Scientist: The target is a HicB family antitoxin from a type II toxin-antitoxin system, and the binder is an antibody Fv.

The target sequence is MKNEYTAVVKQEDDWWVGWIEEVPGVNCQEKTYEELKETLKITLKEALEFNRQDALTAAGSGYKEEKIAI

The starting design is VH: QVQLVQSGAEVKKPGASVKVSCKASGYTFTIGYMHWVRQAPGQGLEWMGYIVPMEDHKKYAQNFQDRVTMTRDTSISTAYMELSRLRSDDTAVYYCARAGGFGQYPRLLDYWGQGTTVTVSS VL: DIVMSQSPSSLSASVGDRVTITCKSSGSLYIKAFGKNFLAWYQQKPGKSPKLLIYWASTRQSGVPDRFSGSGSGTDFTLTISSLQPEDFATYYCQQFLFPPTFGQGTKLEIK

Predicted structure:
């Protein structure tokens, strides 16, 4: 997995909102920017593990995992 | 099928502590949030806090901040809530509730445990 | 913290009736960046845990009958049951799922 991801963050009224450009569905809102950053990190890690498990469930048995460099 | 099974009813004296367990099955315990919500007799629902099992990250409601401790044991897919310095108005049903998935909704409670009745009487 | 207020606190109705429960928040639940209202509805029967019915103000959870519908935006929200069934007599709660989560005080729906 990448060590870095790109967050888009903005303030909307009383909320700091943000999402991860590279991973659809990681969308967060918090009262402060620092809380938003923490929630984005937690949610991103959860999304990556969910996507991994979803991919392996779809593969069933007899699969291999390989790293692809870009 | 997601299932949350909580520990049995407890009777406590004022000043004691109670620790309620919540065993999860039917999903990956380390994905999502585990919330705790209580309901006093004849009353509505009161949010107490959450724990993120993946990172042992937690947040507590302000009025429980100094009395509640939320923990988890990922090896047995179990979350715990301990409430200390009990008083009679802590008598309630205590629920664990999962906030499923990642994304926008870590506070949307889609599956609930059966509840644990805690009675605090002098 | 966002305070959630429900009305009525209790309601008597007959099987087949259309009922409406309202929920008002002390602050807007709409996040324009996501185009969503962070409002959910729960059903709770006596002695049972709450069950999620509606989220994003109007999206039904899987397995919830289509007689349940949610509407509203911003601060004013409505749960409608279009034709009450015997199993619908319960207490209903709205919840905002921004942070920290807060619940309405509940609406008890009783058989007339």
């Amino acid at each position: 997995m990448k060590n870095e991801y790109t967050a888009v963050v903005k303030q909307e009224d009383d909320w700091w909102v943000g999402w991860i450009e590279e991973v659809p569905g990681v969308n967060c809102q918090e009262k402060t920017y620092e809380e938003l950053k923490e929630t984005l990190k937690i949610t991103l890690k959860e999304a990556l593990e969910f996507n991994r498990q979803d991919a392996l469930t779809a593969a069933g048995s007899g699969y291999k995992e390989e790293k692809i460099a870009i | 099928q997601v299932q949350l099974v909580q520990s049995g009813a407890e009777v406590k004296k004022p000043g004691a502590s109670v620790k309620v367990s919540c065993k999860a099955s039917g999903y990956t315990f380390t994905i999502g949030y585990m919330h705790w919500v209580r309901q006093a007799p004849g009353q509505g629902l009161e949010w107490m806090g959450y724990i993120v099992p993946m990172e042992d990250h937690k947040k507590y409601a302000q009025n429980f901040q100094d009395r509640v401790t939320m923990t988890r044991d990922t090896s047995i897919s179990t979350a715990y809530m301990e409430l200390s310095r009990l008083r009679s108005d802590d008598t309630a049903v205590y629920y664990c509730a999962r906030a499923g998935g990642f994304g926008q909704y870590p506070r949307l409670l889609d599956y609930w445990g059966q509840g644990t009745t805690v009675t605090v009487s002098s | 913290d966002i305070v959630m207020s429900q009305s009525p606190s209790s309601l008597s109705a007959s099987v087949g009736d259309r009922v409406t429960i309202t929920c008002k928040s002390s602050g807007s639940l709409y996040i324009k960046a996501f185009g969503k209202n962070f409002l959910a509805w729960y059903q709770q029967k006596p002695g049972k845990s709450p069950k999620l019915l509606i989220y994003w103000a109007s999206t039904r959870q899987s397995g919830v009958p289509d007689r349940f519908s949610g509407s509203g935006s911003g601060t004013d929200f409505t749960l409608t049951i279009s034709s009450l069934q015997p199993e619908d007599f319960a207490t209903y709660y709205c919840q905002q799922f921004l942070f920290p989560p807060t619940f309405g005080q509940g609406t008890k729906l009783e058989i007339k």

Where do they meet?

Colleague: The heavy chain mainly covers a helical surface of the target, while the light chain lies against neighbouring strands. All structures and binding effects here are computed, not measured. H: and L: mark heavy and light chain residues, target residues have no prefix, and numbering is sequential along each chain.

Scientist: What does H:Gly32Thr/H:Gln104Thr do?

Colleague: H:Gly32 in CDR-H1 grazes Glu46, and H:Gln104 in CDR-H3 brushes Gly25, Asn27 and Gln29. The mutant is predicted to bind worse, so the start remains our working design. H:Thr104 rests on Gly25 and H:Thr32 still only grazes Glu46, but H:Phe102 loses its packing against Glu46. That loss may matter, though either replacement could cause it.

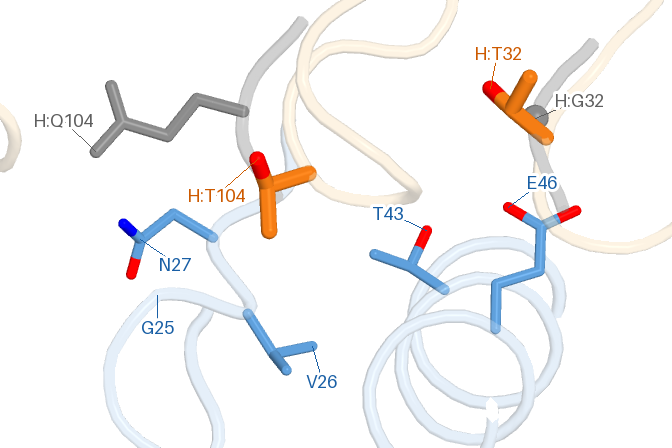
H:Gly32Thr/H:Gln104Thr near Gly25, Asn27 and Glu46, with old side chains gray, new ones orange and target residues blue. These views use one predicted model apiece and draw its polar contacts as dashes; the text goes by what most predictions agree on, which may be fewer bonds.

Scientist: And H:Gln104Asn?

Colleague: This shortens that loosely engaged glutamine by one methylene. It is predicted to be beneficial and enters the working design. H:Asn104 makes a backbone-to-backbone hydrogen bond with Asn27. Since that bond uses main-chain atoms, the side chain probably helps indirectly, by suiting the loop's shape.

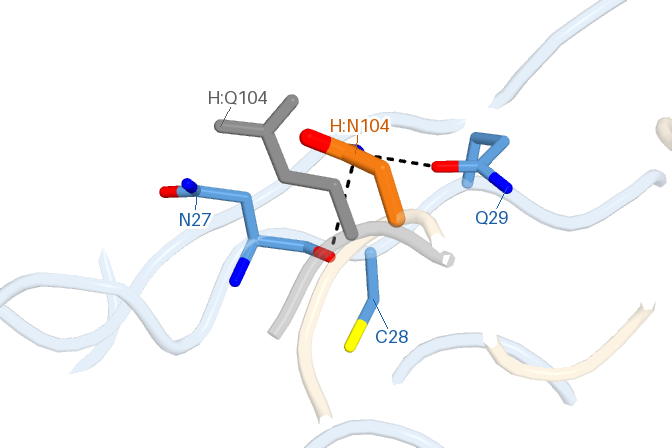
H:Gln104Asn beside Asn27, Cys28 and Gln29.

Scientist: How does H:Asn104His/L:Ile31Asn fare?

Colleague: H:Asn104 has that bond to Asn27, and L:Ile31 in CDR-L1 lies against Trp15. The pair is predicted to be strongly deleterious, and no reliable binding arrangement emerges. A ring may crowd CDR-H3, or a polar amide may cover tryptophan poorly; the two effects cannot be separated.

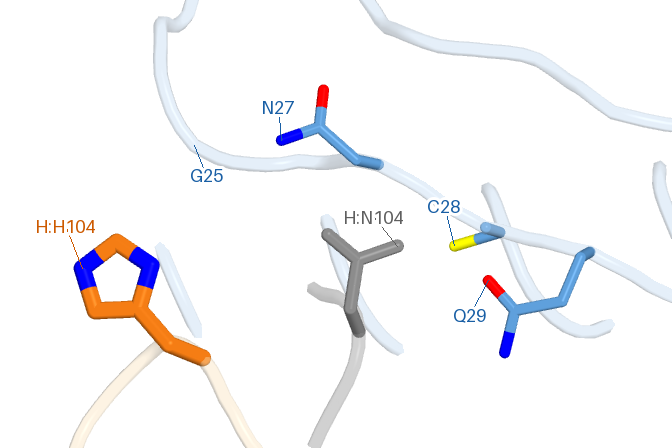
H:Asn104His overlaid on the working design's pose, near Gly25, Asn27, Cys28 and Gln29.

Scientist: What about adding a hydroxyl with L:Phe34Tyr?

Colleague: L:Phe34 in CDR-L1 sits on the strand residues Val17, Trp19, Asn27 and Cys28. Tyrosine is predicted to bind worse. It keeps those contacts and adds hydrogen bonds to the backbones of Gly18 and Cys28, but L:Leu98 comes away from Gln29. The new bonds may not repay that loss and the cost of stripping water from the hydroxyl.

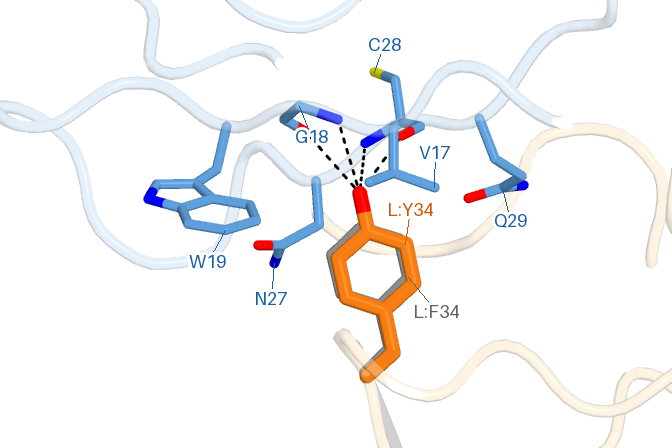
L:Phe34Tyr among Val17, Gly18, Trp19, Asn27 and Cys28.

Scientist: What happens with H:Asn104Asp?

Colleague: The asparagine bonded to Asn27 becomes an acid of nearly the same shape. This is predicted to be neutral, and the working design keeps asparagine. H:Asp104 has no stable target contact, and H:His57 loses a hydrogen bond to Glu38. The contacts don't explain the tolerance, which suggests that shape here may count for more than the Asn27 bond.

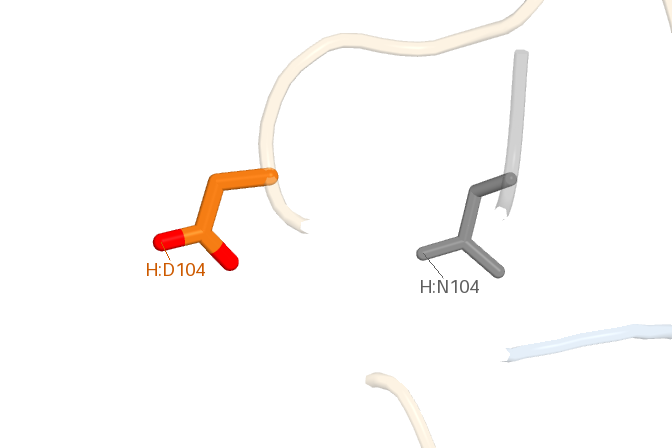
H:Asn104Asp with the earlier binder overlaid on the new pose and no target residue near enough to draw.

Scientist: And H:Gly32Pro?

Colleague: In the working design, the backbone of H:Gly32 hydrogen bonds to Glu46. Proline is predicted to be deleterious. It makes no lasting target contact, although neighbouring H:Tyr33 now leans on Glu46. Proline lacks a backbone amide hydrogen and restricts the loop, either of which could account for the result.

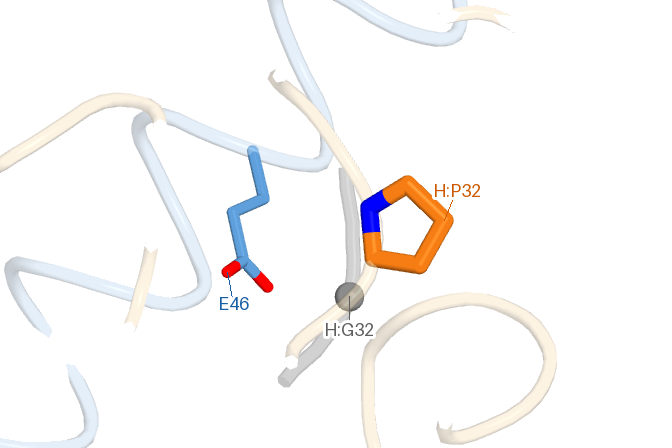
H:Gly32Pro beside Glu46.

Scientist: What does H:Thr28His do in the same loop?

Colleague: H:Thr28 both touches and hydrogen bonds to Gln53 on the helical surface. The mutant is predicted to bind far worse, and its position on the target is uncertain. A bulky imidazole probably cannot reproduce the close fit of threonine's small, hydroxyl-bearing side chain.

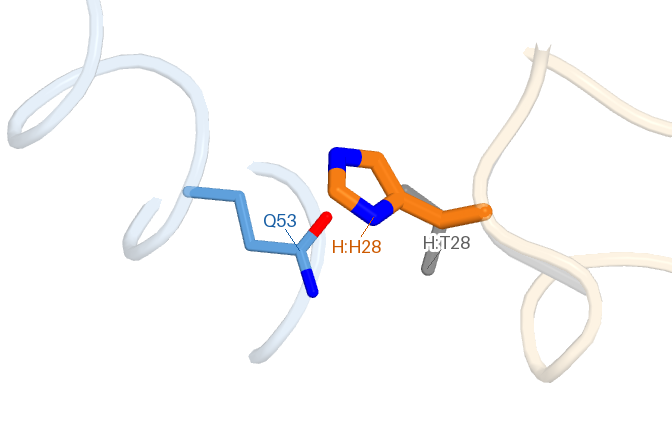
H:Thr28His overlaid on the working design's pose, beside Gln53.

Scientist: How about H:Met54Tyr/L:Phe34Ile?

Colleague: H:Met54 in CDR-H2 lies along Lys45 and Glu46, while L:Phe34 covers the patch around Val17 and Trp19. Together the replacements are predicted to be highly deleterious, with no trustworthy pose to inspect. Tyrosine may be too rigid for methionine's place, or isoleucine too small for the ring's patch.

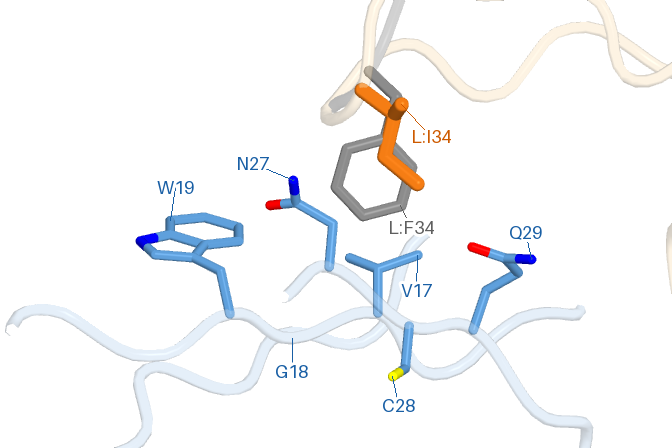
L:Phe34Ile near Val17, Trp19, Asn27 and Cys28.

Scientist: What about exchanging rings with H:Phe102His?

Colleague: H:Phe102 in CDR-H3 contacts Gly25, Ala47 and Phe50. Histidine is predicted to bind much worse. It retains only Phe50, even though H:Val52 gains packing against Ile42 and L:Lys32 against Glu12. This largely nonpolar patch seems to need the larger, more hydrophobic ring.

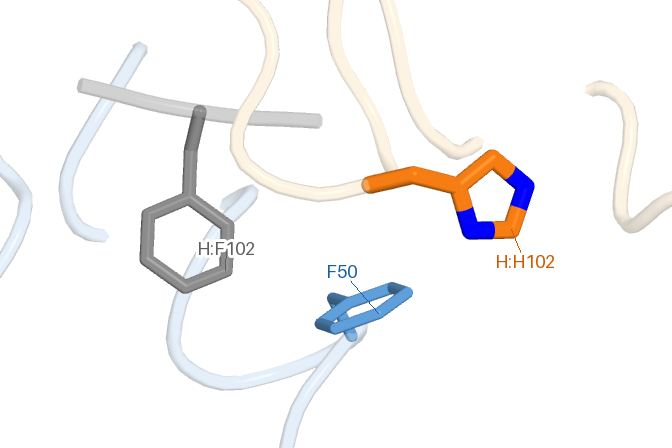
H:Phe102His beside Phe50, with the earlier binder overlaid on the new pose.

Scientist: And L:Ala33Arg?

Colleague: L:Ala33 in CDR-L1 hydrogen bonds to Glu12 through its backbone. The replacement is predicted to be deleterious. The binder adopts a different pose, with L:Arg33 close to the target's Arg52. Repulsion between these positive charges may contribute, or the long side chain may simply not fit the original arrangement.

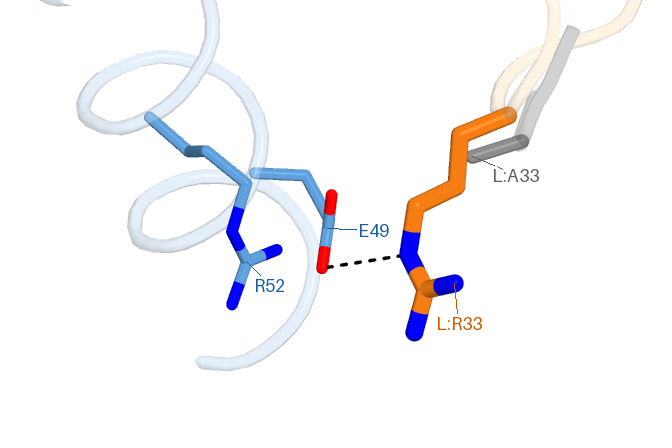
L:Ala33Arg near Glu49 and Arg52, with the earlier binder overlaid on the new pose.

Scientist: What comes of H:Val52Asn/L:Lys32His?

Colleague: H:Val52 in CDR-H2 only skims Ile42 and Glu46 in the working design, and the backbone of L:Lys32 bonds to Glu12. The mutant is predicted to bind better, so both replacements are carried forward. H:Asn52 hydrogen bonds to Glu46, H:Glu55 gains packing against Ile42, and L:His32 preserves the Glu12 bond. The new polar partner for Glu46 is a plausible cause, though this pair alone cannot assign credit.

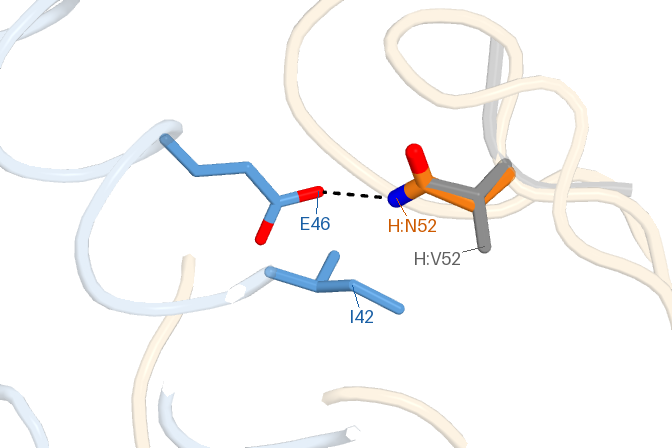
H:Val52Asn beside Ile42 and Glu46.

Scientist: How does L:Ser28Leu/L:Ile31Arg compare?

Colleague: Both are in CDR-L1, where L:Ser28 has no persistent target contact and L:Ile31 rests on Trp15. This mutant is predicted to bind far worse and cannot be placed with confidence. Losing the hydrophobic partner for Trp15 would also fit the L:Ile31Asn result, but both mutants carry another replacement.

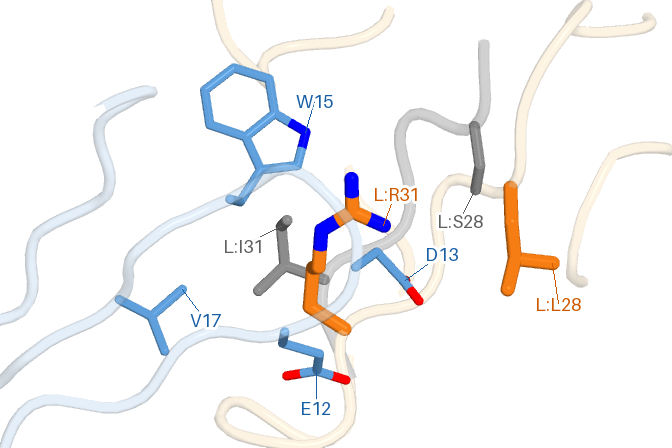
L:Ser28Leu/L:Ile31Arg near Glu12, Asp13, Trp15 and Val17.

Scientist: What about H:His57Asp?

Colleague: H:His57 in CDR-H2 hydrogen bonds to Glu38 and lies against both Glu38 and Ile42. Aspartate is predicted to be severely deleterious, leaving no dependable model of the complex. It removes the ring and would put a negative charge beside Glu38, probably turning attraction into repulsion.

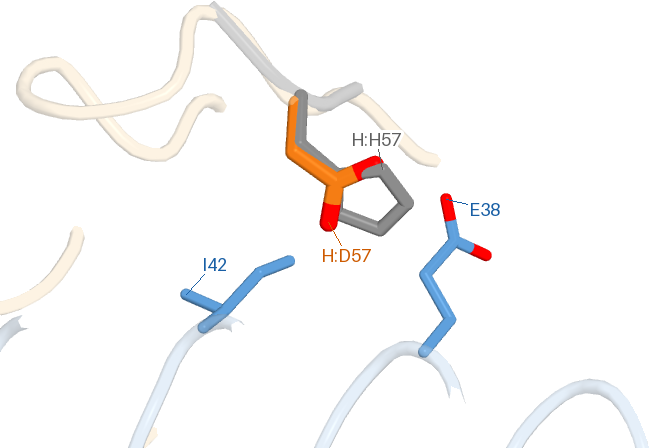
H:His57Asp overlaid on the working design's pose, beside Glu38 and Ile42.

Scientist: And H:His57Gln/L:Leu98Tyr?

Colleague: This changes the same histidine at Glu38 and Ile42, along with L:Leu98 in CDR-L3, which touches Trp15 and Gln29. The mutant is predicted to bind much worse, and its contacts are unresolved. Glutamine can hydrogen bond but may miss the ring's packing, while tyrosine may crowd the strands. Either could be responsible.

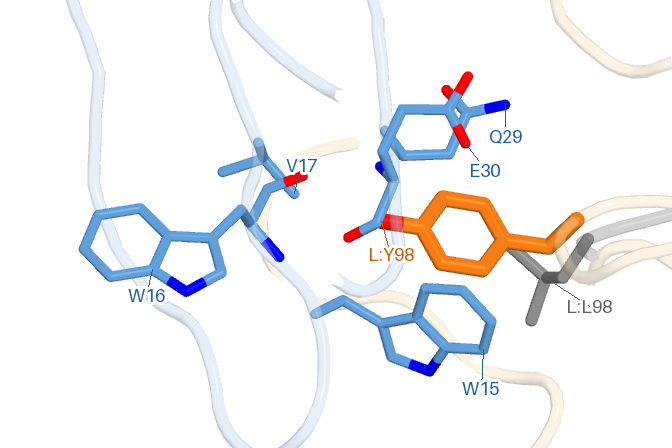
L:Leu98Tyr overlaid on the working design's pose, near Trp15, Val17 and Gln29.

Scientist: What does H:Ile31Val/L:Phe38Tyr do?

Colleague: H:Ile31 in CDR-H1 sits against Glu49 and Phe50, and L:Phe38 in CDR-L1 against Gln29. Though chemically conservative, the pair is predicted to be strongly deleterious, with no convincing bound structure. One or both sites may fit too closely to tolerate a lost carbon or an added hydroxyl.

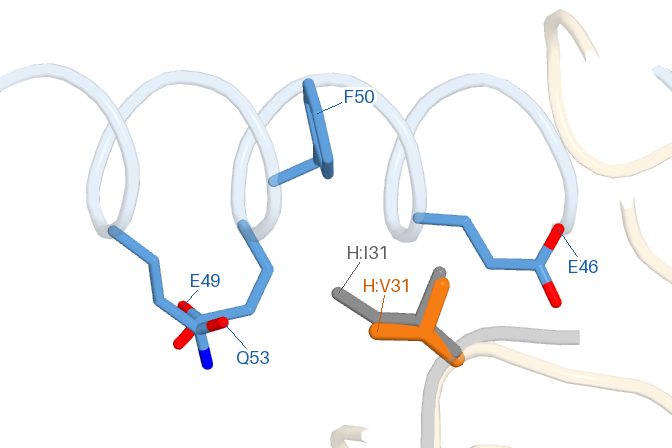
H:Ile31Val overlaid on the working design's pose, near Glu46, Glu49, Phe50 and Gln53.

Scientist: How about H:Gly32Ala/H:Tyr33Val?

Colleague: H:Gly32 makes its backbone bond to Glu46, and H:Tyr33 lightly touches Ile42 and Glu46. The mutant is predicted to bind far worse, and its pose is too uncertain to read. The threonine and proline mutants also suggest little room at H:Gly32, but removing the tyrosine ring could equally disturb the loop.

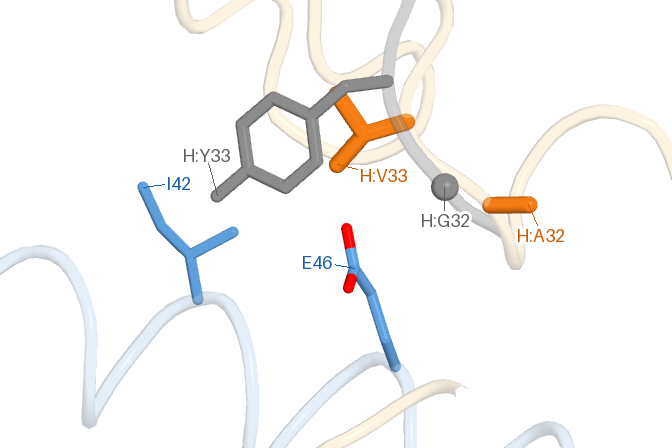
H:Gly32Ala/H:Tyr33Val beside Ile42 and Glu46.

Scientist: What if H:Asn52Val restores the valine?

Colleague: That removes the amide bonded to Glu46 while leaving L:His32 in place. It is predicted to be deleterious, so asparagine stays. Valine packs against Ile42 but cannot make the side-chain hydrogen bond, and H:Glu55 loses its Ile42 contact. This isolates a contribution from H:Asn52, probably through Glu46.

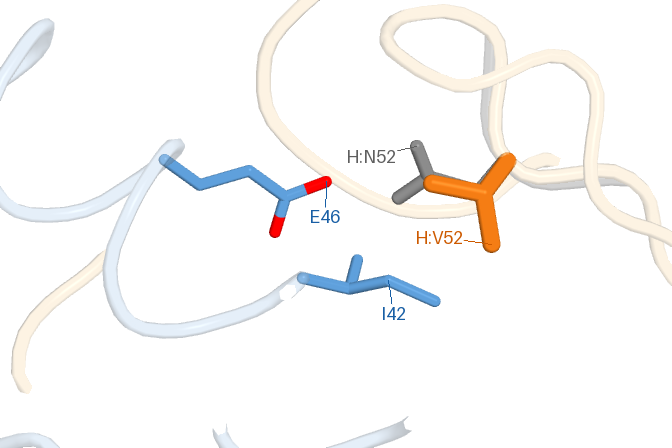
H:Asn52Val beside Ile42 and Glu46.

Scientist: And H:Pro106Ile?

Colleague: H:Pro106 in CDR-H3 has no consistent contact with the target. Isoleucine is predicted to be beneficial and joins the working design. It only grazes Glu30 and Thr39, but H:Tyr33 now settles on Ile42, and H:Phe102 trades Gly25 for Glu46. The gain is probably indirect, with the loss of proline letting the loops sit better against the helix.

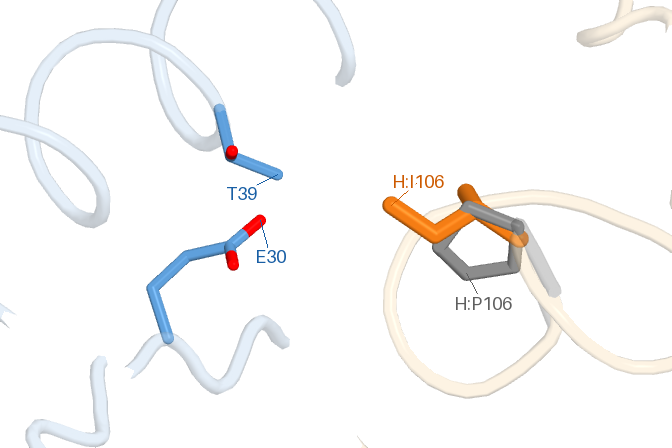
H:Pro106Ile near Glu30 and Thr39.

Scientist: Which design ranks highest overall?

Colleague: The one carrying H:Val52Asn/H:Gln104Asn/H:Pro106Ile/L:Lys32His. It is predicted to bind far better than the start, and its interface is modelled with confidence.

Its sequence is VH: QVQLVQSGAEVKKPGASVKVSCKASGYTFTIGYMHWVRQAPGQGLEWMGYINPMEDHKKYAQNFQDRVTMTRDTSISTAYMELSRLRSDDTAVYYCARAGGFGNYIRLLDYWGQGTTVTVSS VL: DIVMSQSPSSLSASVGDRVTITCKSSGSLYIHAFGKNFLAWYQQKPGKSPKLLIYWASTRQSGVPDRFSGSGSGTDFTLTISSLQPEDFATYYCQQFLFPPTFGQGTKLEIK

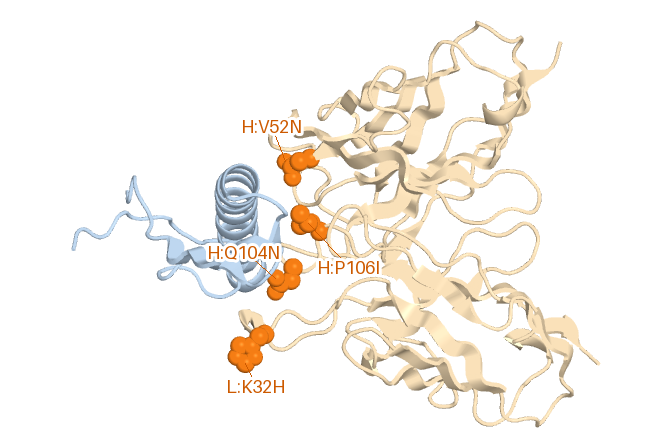
The whole final complex, with the target pale blue, the binder pale orange and side chains that differ from the start as orange spheres.

Scientist: So what does this target want from a binder?

Colleague: On the helical surface, the predictions favor hydrophobic packing bordered by well-matched polar groups. H:Phe102 supplies a nonpolar ring for Ala47 and Phe50, with H:Ile31 and H:Met54 packing nearby. Small, polar H:Thr28 pairs with Gln53, H:His57 with Glu38, and both H:Asn52 and the H:Gly32 backbone with Glu46. Salt bridges join H:Glu55 to Lys45 and H:Lys59 to Glu35, though no mutant tests them.

On the strands, they favor plain phenylalanine at L:Phe34 over Val17 and Trp19, and hydrophobic L:Ile31, L:Leu98 and L:Phe99 around Trp15. L:Phe38 covers Gln29, H:Arg107 forms a salt bridge with Glu30, and the backbones of L:His32 and L:Ala33 hold Glu12. CDR-H3 is predicted to do best with H:Ile106 and a short polar residue such as H:Asn104, where aspartate does about as well.

Scientist: And what should a design avoid?

Colleague: The predictions argue against more polar rings at H:Phe102 and L:Phe34, bulk at H:Thr28, proline at H:Gly32, and like charges facing Glu38 or Arg52. Replacing either chain's Ile31 also looks risky, although that evidence comes only from double mutants. An added hydrogen bond appears most useful when the surrounding packing survives.